# Designing a minibinder for a BadM/Rrf2 family transcriptional regulator

The target was a BadM/Rrf2 family transcriptional regulator from Serpentinicella.

Target sequence (possibly one domain of the protein): MSGIINLSEMVTLGLHSMVLIANKEKPLLSVKEIAFSTNSSEFHLSKVLQILVKKGFIKSVRGPKGGFTLAMEPENISFYDIYTALEGPVNIKKCPISCNNCAFQSCIFANVLEKLNDELIQFLQTQKLNEFLR

Starting minibinder sequence: GKEEFKKVKKLVEETYEKRPEDFNDDPANFMELVDEMAEEYRKENGIEAILSDEEFYGALEEFMEQVEGEELSPLERNIKALQFIVKKLREKQQ

The two are predicted to dock like this:
């Protein structure tokens, strides 16, 4: 993803994978199918999927006809839940230099960094997986 | 060391004898199997250190990059992978 604000590859794969799994017409969606749809390597994708299994979002089934399915109702899964499962807790700093005694009367960033972080977090928190079902 | 490698190899070979069908080329299965063997190894050898999910899966990714281009059987790959993970556990414990 290009631009000043970038979601990690892990988060991007995780979010897309969860939406794909939620929208599958089959009982299970395979690693190969997800990797094809996300243009990702099966190994890197498997890493992401195994973390999501461990966190309880999806279940895996072994074997040649195996794959993944949701372990929770999609209305109970926010994009924020997926984000923190993959990246850990969010730690927002109001100031990049973390100063306790700011030398400036007004923030030179006009609090825009904090506002952007808050808006992204709000988006992630309000987007539930069931809103992307077809 | 050499004694640690022998213990790692023994555990993986014993697991192979019990569950040979689990030693395949599926990356998700590979990661799950190494995780299970690493936990067993930790308990059998009194290793208190634990790798977080980020550390564990990151280490496996690093391992796969190091062995890229090598022709390893699933058994050989699991032996080397567990050895790599045990090394990471020992480093964290120190």
């Amino acid at each position: 993803m290009s631009g000043i604000i970038n979601l990690s590859e892990m988060v991007t794969l995780g979010l897309h994978s969860m939406v794909l799994i939620a929208n599958k017409e089959k009982p299970l969606l395979s690693v190969k199918e997800i990797a094809f749809s996300t243009n990702s390597s099966e190994f890197h994708l498997s890493k992401v999927l195994q973390i999501l299994v461990k966190k309880g979002f999806i279940k895996s089934v072994r074997g040649p006809k195996g794959g993944f399915t949701l372990a929770m109702e999609p209305e109970n899964i926010s994009f924020y839940d997926i984000y923190t499962a993959l990246e850990g807790p969010v730690n927002i700093k109001k100031c990049p230099i973390s100063c306790n005694n700011c030398a400036f009367q007004s923030c030179i960033f006009a609090n825009v960094l904090e506002k952007l972080n808050d808006e992204l977090i709000q988006f992630l928190q309000t987007q539930k997986l069931n809103e992307f079902l077809r | 060391g050499k004694e640690e490698f022998k213990k790692v190899k023994k555990l993986v070979e014993e697991t192979y004898e019990k569950r040979p069908e689990d030693f395949n080329d599926d990356p998700a299965n590979f990661m799950e199997l190494v995780d299970e063997m690493a936990e067993e190894y930790r308990k059998e050898n009194g290793i208190e250190a634990i790798l977080s999910d980020e550390e564990f899966y990151g280490a496996l990714e690093e391992f796969m990059e190091q062995v890229e281009g090598e022709e390893l059987s699933p058994l050989e790959r699991n032996i080397k992978a567990l050895q790599f993970i045990v090394k990471k556990l020992r480093e964290k414990q120190q």

Every structure here was generated by a model, and every effect on binding was predicted from those structures rather than measured.

## Round 1: K10E

With K10E, the target was predicted to be held about as tightly as by the starting design. The substitution reversed a charge in the binder's first helix. The starting design could not be placed reliably on the target, so Lys10 had no contacts to compare, and Glu10 found no lasting partner there. The starting design was retained.

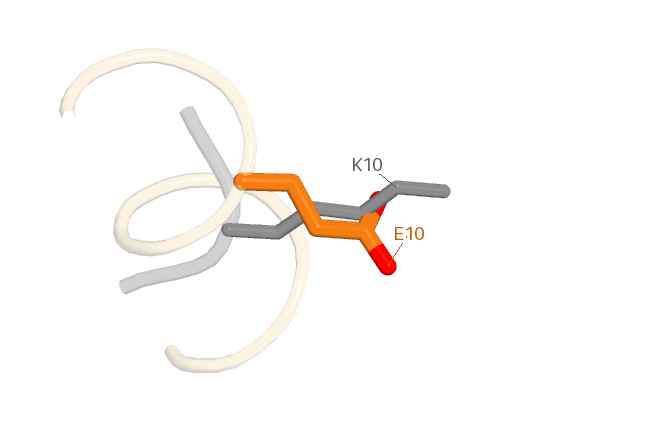
K10E, with no target residue near enough to draw; in the close-ups, old side chains are gray, new ones orange and target residues blue. In every panel, a dashed line is a polar contact in that particular model; the discussion ignores those that don't recur across predictions.

## Round 2: M31A

Once M31A was made, the modelled grip was looser than that of the starting design. A long, flexible, hydrophobic side chain in the binder's second helix had been cut back to a methyl group. Such a change removes surface that could be buried against a partner, but neither design had a dependable position on the target, so no particular contact could be blamed. Met31 stayed.

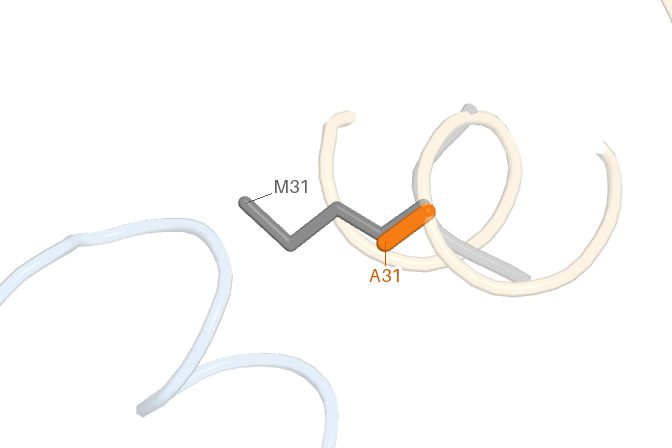
M31A, with the old binder laid onto the new pose and no target residue close enough to show.

## Round 3: D22G+P27D+N29V

D22G+P27D+N29V, applied to the starting design, yielded a looser predicted binder. The substitutions removed an acid from a binder loop, replaced a rigid proline at the start of the second helix with an acid, and turned a nearby polar residue hydrophobic. The binding arrangement was uncertain both before and after, leaving the decline unexplained. None of the three was kept.

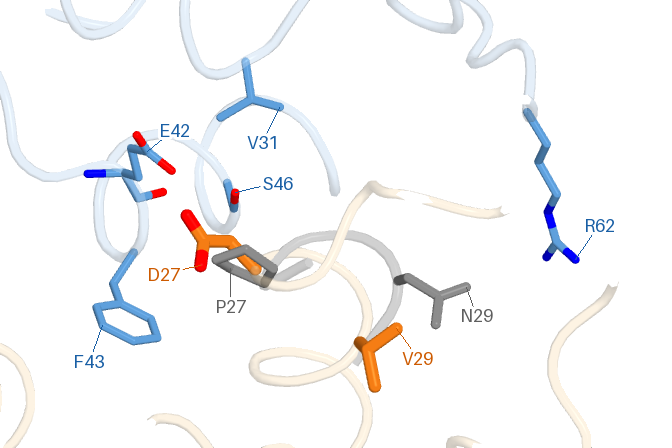
P27D and N29V, shown with target residues Val31, Glu42, Phe43, Ser46 and Arg62.

## Round 4: F5A+T15Y+N29D

When it came to F5A+T15Y+N29D, predicted binding got better, and the binder now took up a well-defined position. Its Ala5 and Tyr15, both in the first helix, made no persistent contact with the target. Its Asp29, in the second helix, lay against target Arg62 and formed a hydrogen bond to the backbone of Gly63, both in a target loop.

A carboxylate plausibly suited this spot, since it can accept a backbone hydrogen bond and complement the positive charge of a nearby arginine. However, the other two substitutions could have acted through the binder's fold, so Asp29 could not be given sole credit. All three were carried forward in the new best design so far.

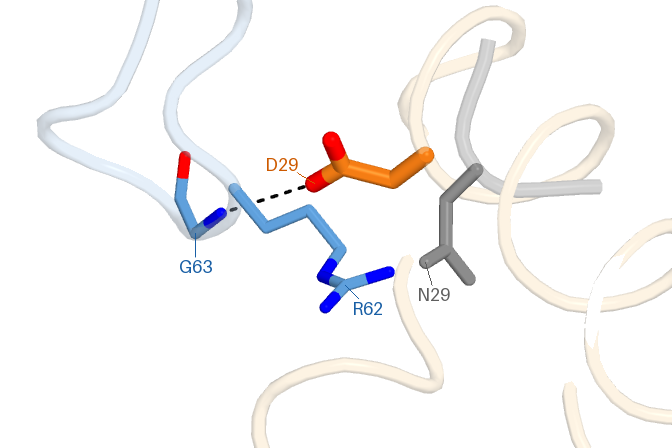
N29D beside target Arg62 and Gly63.

## Round 5: K10E

What happened to predicted binding with K10E, now tried on the updated design, was that it stayed about where it was. Neither lysine nor glutamate at this first-helix position engaged the target steadily. Elsewhere, binder Glu32 lost its hydrogen bond to target Ser60, with no evident overall cost. As in round 1, the sign of the charge at position 10 seemed to matter little, and Lys10 remained.

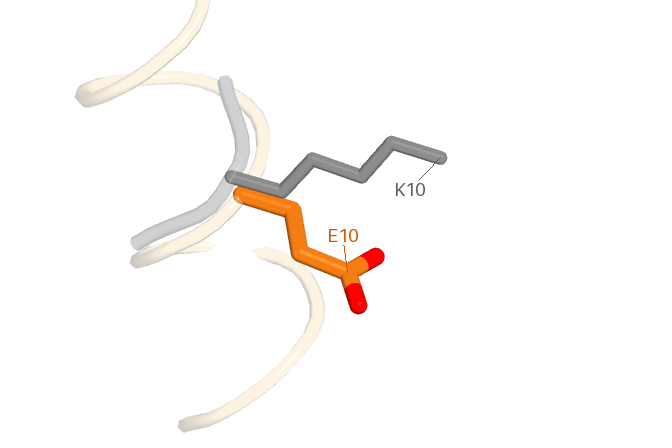
K10E, with no target residue within drawing range.

## Round 6: F30M

In the F30M variant, the computed hold on the target was essentially unchanged. Phe30, in the binder's second helix, had rested against Phe43 on a target helix, whereas Met30 only grazed it. Methionine preserved the hydrophobic character while giving up the ring, which suggested that close aromatic contact here was dispensable. The substitution was not adopted.

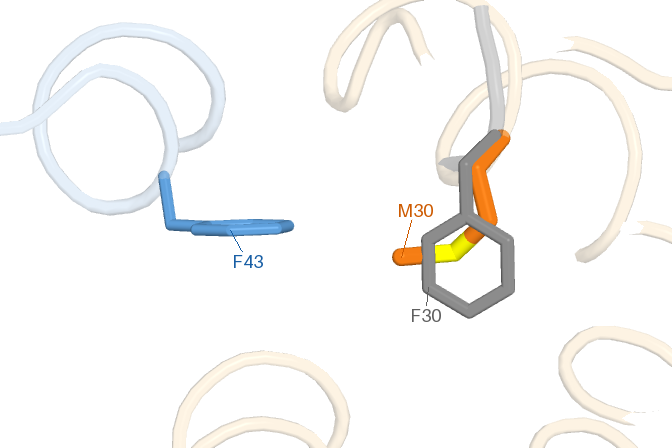
F30M next to target Phe43.

## Round 7: L60I

With L60I, the target was predicted to be held far more weakly. Leu60, in the binder's third helix, had made only glancing contact with target Phe43, and the isoleucine variant could no longer be placed reliably.

So marginal a contact did not explain so large a loss. Isoleucine has the same atoms as leucine but branches closer to the backbone, so it may have disturbed the helix or its fit within the binder. Leu60 was kept.

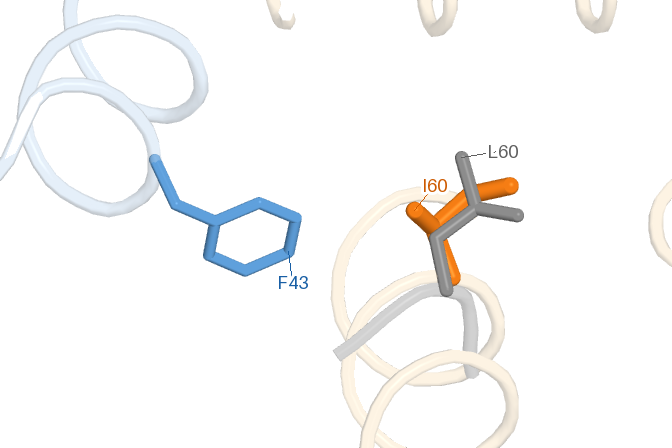
L60I near target Phe43.

## Round 8: E54K

Once E54K was made, the binder was predicted to grip more tightly than the best design so far. Glu54, in the binder's third helix, had had no regular partner on the target, while Lys54 formed a salt bridge with target Glu87. Replacing a negative charge with a long, positive side chain within reach of an acid offered a reasonable explanation for the gain. E54K was carried forward.

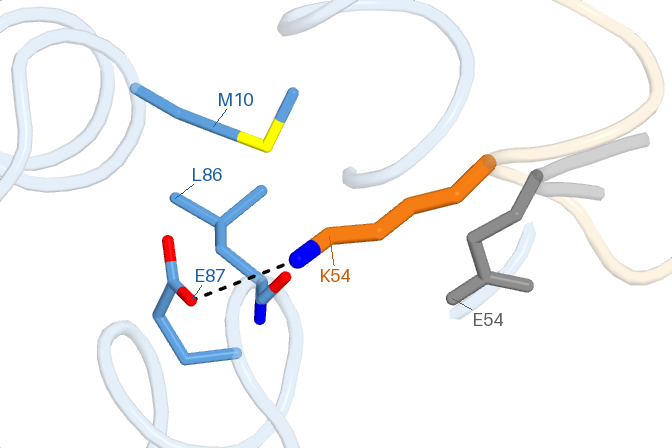
E54K with target residues Met10, Leu86 and Glu87.

## Round 9: F30V+M31Y+E32F

F30V+M31Y+E32F yielded a far looser predicted binder, with no settled position on the target. These consecutive residues of the binder's second helix had all been at the interface. Phe30 had leaned on target Phe43, and Met31 had fitted against Phe43, Ser46, Lys47 and Gln50. Glu32 had hydrogen-bonded to Ser60, on a target strand, and lain along Arg62 in a salt bridge.

Phenylalanine could supply neither of those polar interactions, and a stiff tyrosine ring may have fitted poorly where methionine could bend. The individual costs could not be separated, and the set was discarded.

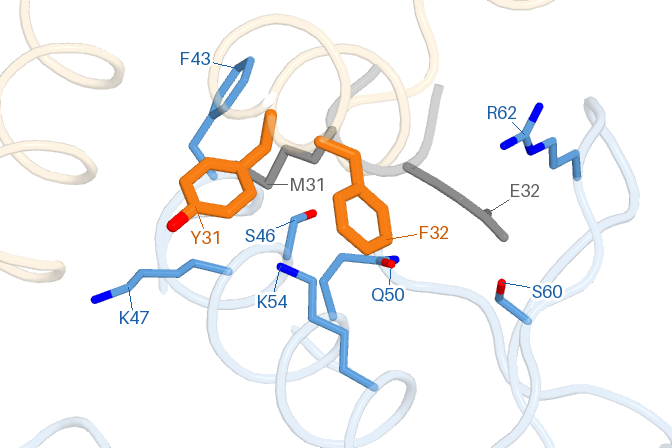
M31Y and E32F with target Phe43, Ser46, Lys47, Gln50, Lys54, Ser60 and Arg62.

## Round 10: R19Q+Y57F+E61R

As for R19Q+Y57F+E61R, predicted binding got much worse, and the pose became unreliable. Arg19, in a binder loop, had sat near the like charge of target Arg62, so neutralizing it might have been expected to help. In the binder's third helix, Tyr57 had covered target Lys47, Gln50, Ile51 and Lys54, while Glu61 had touched Phe43 and formed a salt bridge with Lys47.

Y57F removed only a hydroxyl, but E61R put a positive charge where an acid had paired with a lysine. That reversal was a plausible cause, although it was not tested alone. The best design so far stood.

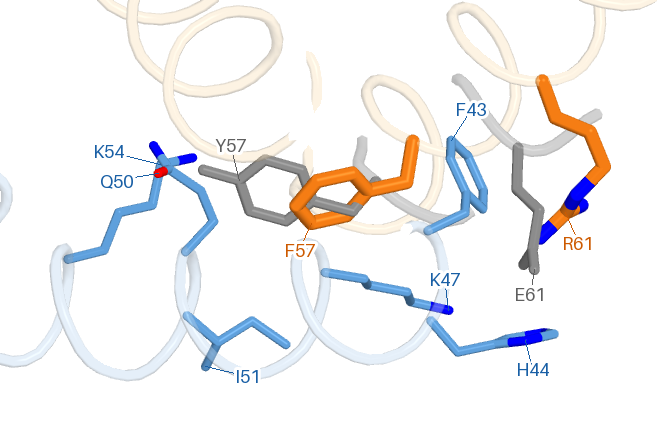
Y57F and E61R with target Phe43, His44, Lys47, Gln50, Ile51 and Lys54.

## Round 11: D29E+E36M+E61R

What happened to predicted binding with D29E+E36M+E61R was that it fell steeply, leaving no trustworthy pose. D29E lengthened the binder side chain that had reached the backbone of target Gly63. E36M removed a second-helix acid that had formed a salt bridge with target Arg62, and E61R again reversed the charge facing target Lys47. Any of these could have spoiled the match to this positively charged surface, and none was retained.

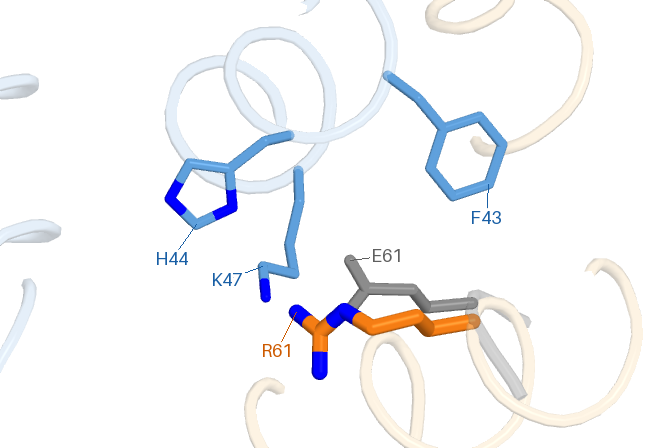
E61R with target Phe43, His44 and Lys47, the variant laid onto the earlier design's pose.

## Round 12: D22Q

In the D22Q variant, the modelled hold on the target was weaker. Asp22, in a binder loop, had formed a salt bridge with target Arg62; with glutamine there, the binder's placement became uncertain. Glutamine can still make hydrogen bonds, but it is longer and uncharged. This single substitution therefore suggested that polarity alone was not enough beside Arg62, and Asp22 stayed.

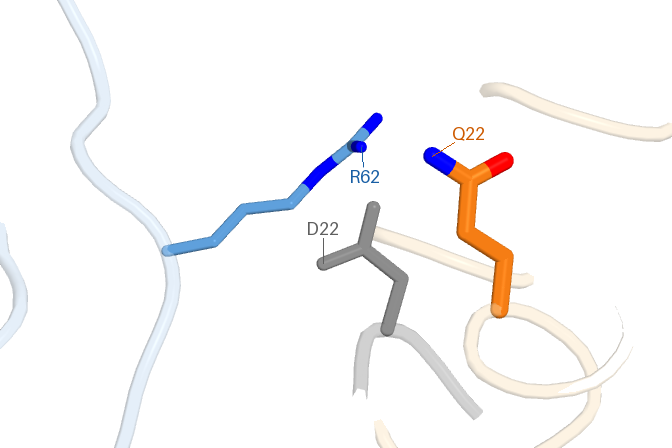
D22Q beside target Arg62.

## Round 13: A28E+Y57L+E61N

With A28E+Y57L+E61N, the target was expected to be held much more weakly, and no clear binding arrangement survived. The backbone of Ala28, in the binder's second helix, had hydrogen-bonded to target Ser46 and Gln50. Such a close approach probably left little room for glutamate. Meanwhile, Y57L removed the binder's ring from the target helix, and E61N removed the charge paired with target Lys47. The loss could not be assigned to any one of them, and all were dropped.

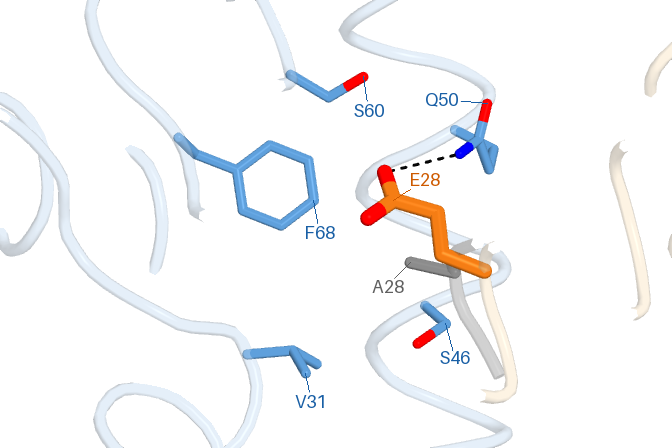
A28E among target Val31, Ser46, Gln50, Ser60 and Phe68.

## Round 14: E61D

Once E61D was made, the predicted grip was far looser than that of the best design so far, and the pose was no longer dependable. Aspartate kept the negative charge but was shorter by one methylene group. Binder Glu61 had both lain against target Phe43 and reached Lys47, so it probably needed its length as well as its charge, though aspartate's lower helix propensity may also have mattered. This fitted the losses in the combinations carrying arginine or asparagine here. Glu61 was retained.

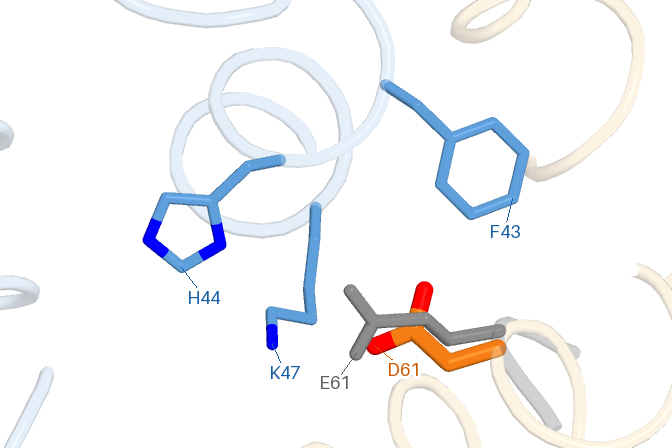
E61D with target Phe43, His44 and Lys47, after laying the variant onto the earlier design's pose.

## Round 15: D29L+E36Q+Y57I

D29L+E36Q+Y57I produced a much looser predicted binder that could not be positioned with confidence. Leu29 had no side-chain group to hydrogen-bond to target Gly63, and Gln36 had no charge to pair with target Arg62. Ile57 offered a compact, branched shape where the binder's tyrosine had spread from target Lys47 to Lys54. Every replacement of Tyr57 had come with other substitutions, so its own importance remained an inference. The set was not kept.

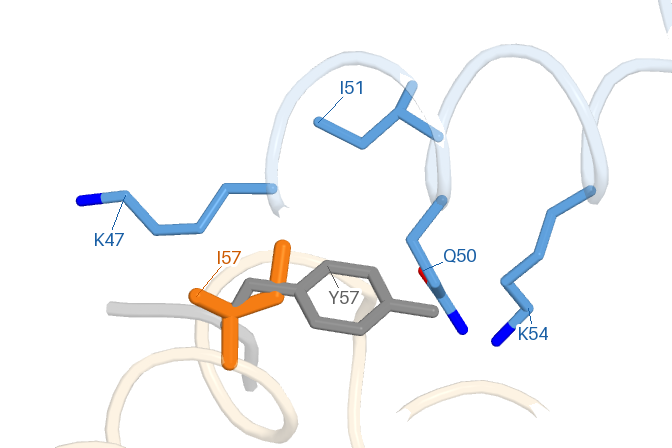
Y57I facing target Lys47, Gln50, Ile51 and Lys54.

## Round 16: F30W

When it came to F30W, predicted binding stayed roughly where it was. Binder Trp30 rested against target Phe43, as Phe30 had, and the larger ring brought no apparent benefit. Together with round 6, this suggested that the position tolerated several sizeable hydrophobic side chains. Phe30 remained.

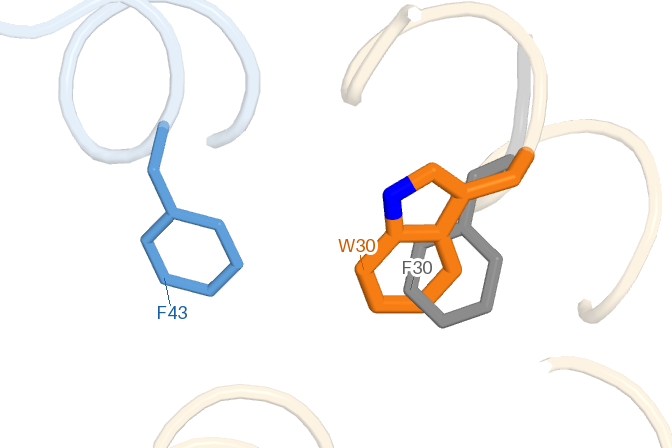
F30W against target Phe43.

## Round 17: K6E

What happened to predicted binding with K6E was that it rose sharply. Neither Lys6 nor Glu6, in the binder's first helix, made sustained contact with the target, but the interface shifted elsewhere. Binder Glu21 now rested on target Pro64, Asp22 on Arg62, and Ala28 on Ser46. Binder Phe30 lost its contact with target Phe43, and binder Lys54 lost its salt bridge to Glu87.

No direct contact explained the gain. A more negative binder may have suited the target's basic patch, but K10E had changed the net charge equally without benefit, so a position-specific effect on the fold or pose seemed more likely. The K6E variant became the best design so far.

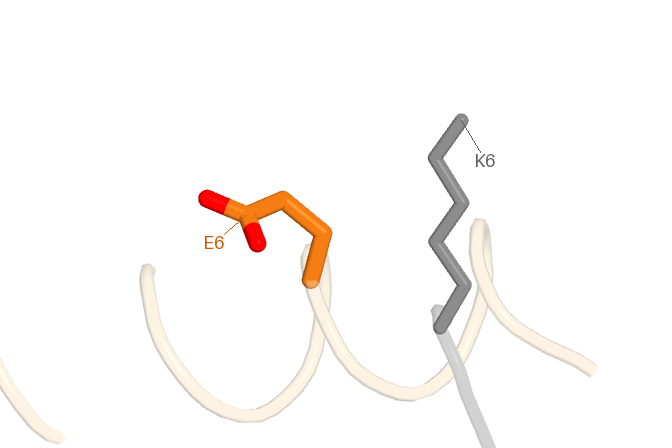
K6E, with no target residue lying close enough to be drawn.

## Round 18: D26N

In the D26N variant, the predicted hold on the target was far weaker. Asp26, in the loop just before the binder's second helix, had brushed target Val31 and Ser46, while Asn26 brushed only Val31. Binder Glu21 also lost contact with target Pro64, and Ala28 with Ser46 and Phe68.

An aspartate often stabilizes the start of a helix through hydrogen bonding and its negative charge. The similarly sized but neutral asparagine may have supported this region less well, letting neighboring contacts slip. Asp26 was kept.

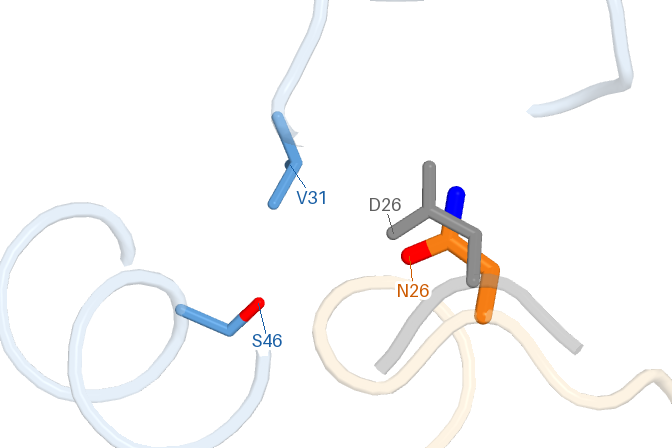
D26N near target Val31 and Ser46.

## The final design

The best design overall came from round 17 and carried F5A+K6E+T15Y+N29D+E54K. It was predicted to bind far better than the starting design, with a confidently modelled interface.

Final sequence: GKEEAEKVKKLVEEYYEKRPEDFNDDPADFMELVDEMAEEYRKENGIEAILSDKEFYGALEEFMEQVEGEELSPLERNIKALQFIVKKLREKQQ

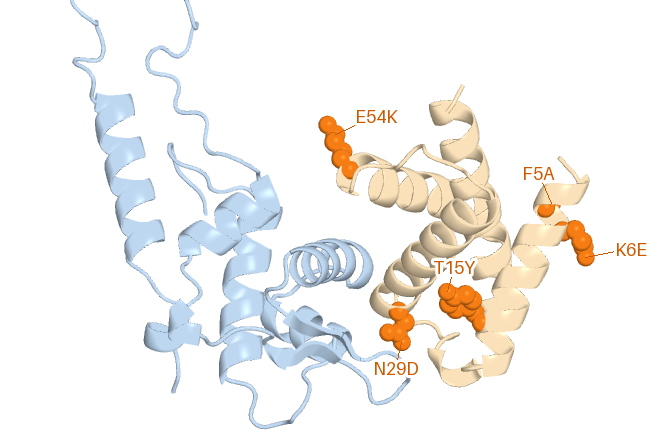
The final complex, with the target in pale blue, the binder in pale orange and the side chains that differ from the start as orange spheres.

## What this target wants from a binder

The predictions favored acidic side chains around the target's positive charges. Target Arg62 formed salt bridges with binder Asp22, Glu32 and Glu36, and was flanked by Asp29 and Leu33. Asp29 and Glu32 also hydrogen-bonded to target Gly63 and Ser60, respectively, while Glu21 rested on Pro64. Target Lys54 paired with binder Asp35 and Asp53, and target Lys47 with Glu61. Single substitutions supported aspartate at binder position 22 and full-length glutamate at 61.

Along the target helix running from Glu42 to Lys54, the models favored close-fitting, largely nonpolar surfaces. Binder Pro27, Met31 and Met64 gathered around target Phe43, Tyr57 lay across Lys47, Gln50 and Ile51, and the small Ala28 let its backbone approach Ser46 and Gln50. Apart from Met31, where alanine was predicted to be worse, these preferences rested on contacts or combined substitutions.

The predictions argued against neutralizing or reversing the interface acids, shortening Glu61, or crowding positions 28 and 31. Binder positions 10 and 30 tolerated the single changes tried. Finally, the models favored Glu6, Asp26 and Leu60 despite their having little or no target contact, so even conservative-looking substitutions at the interface's edge could not be assumed harmless.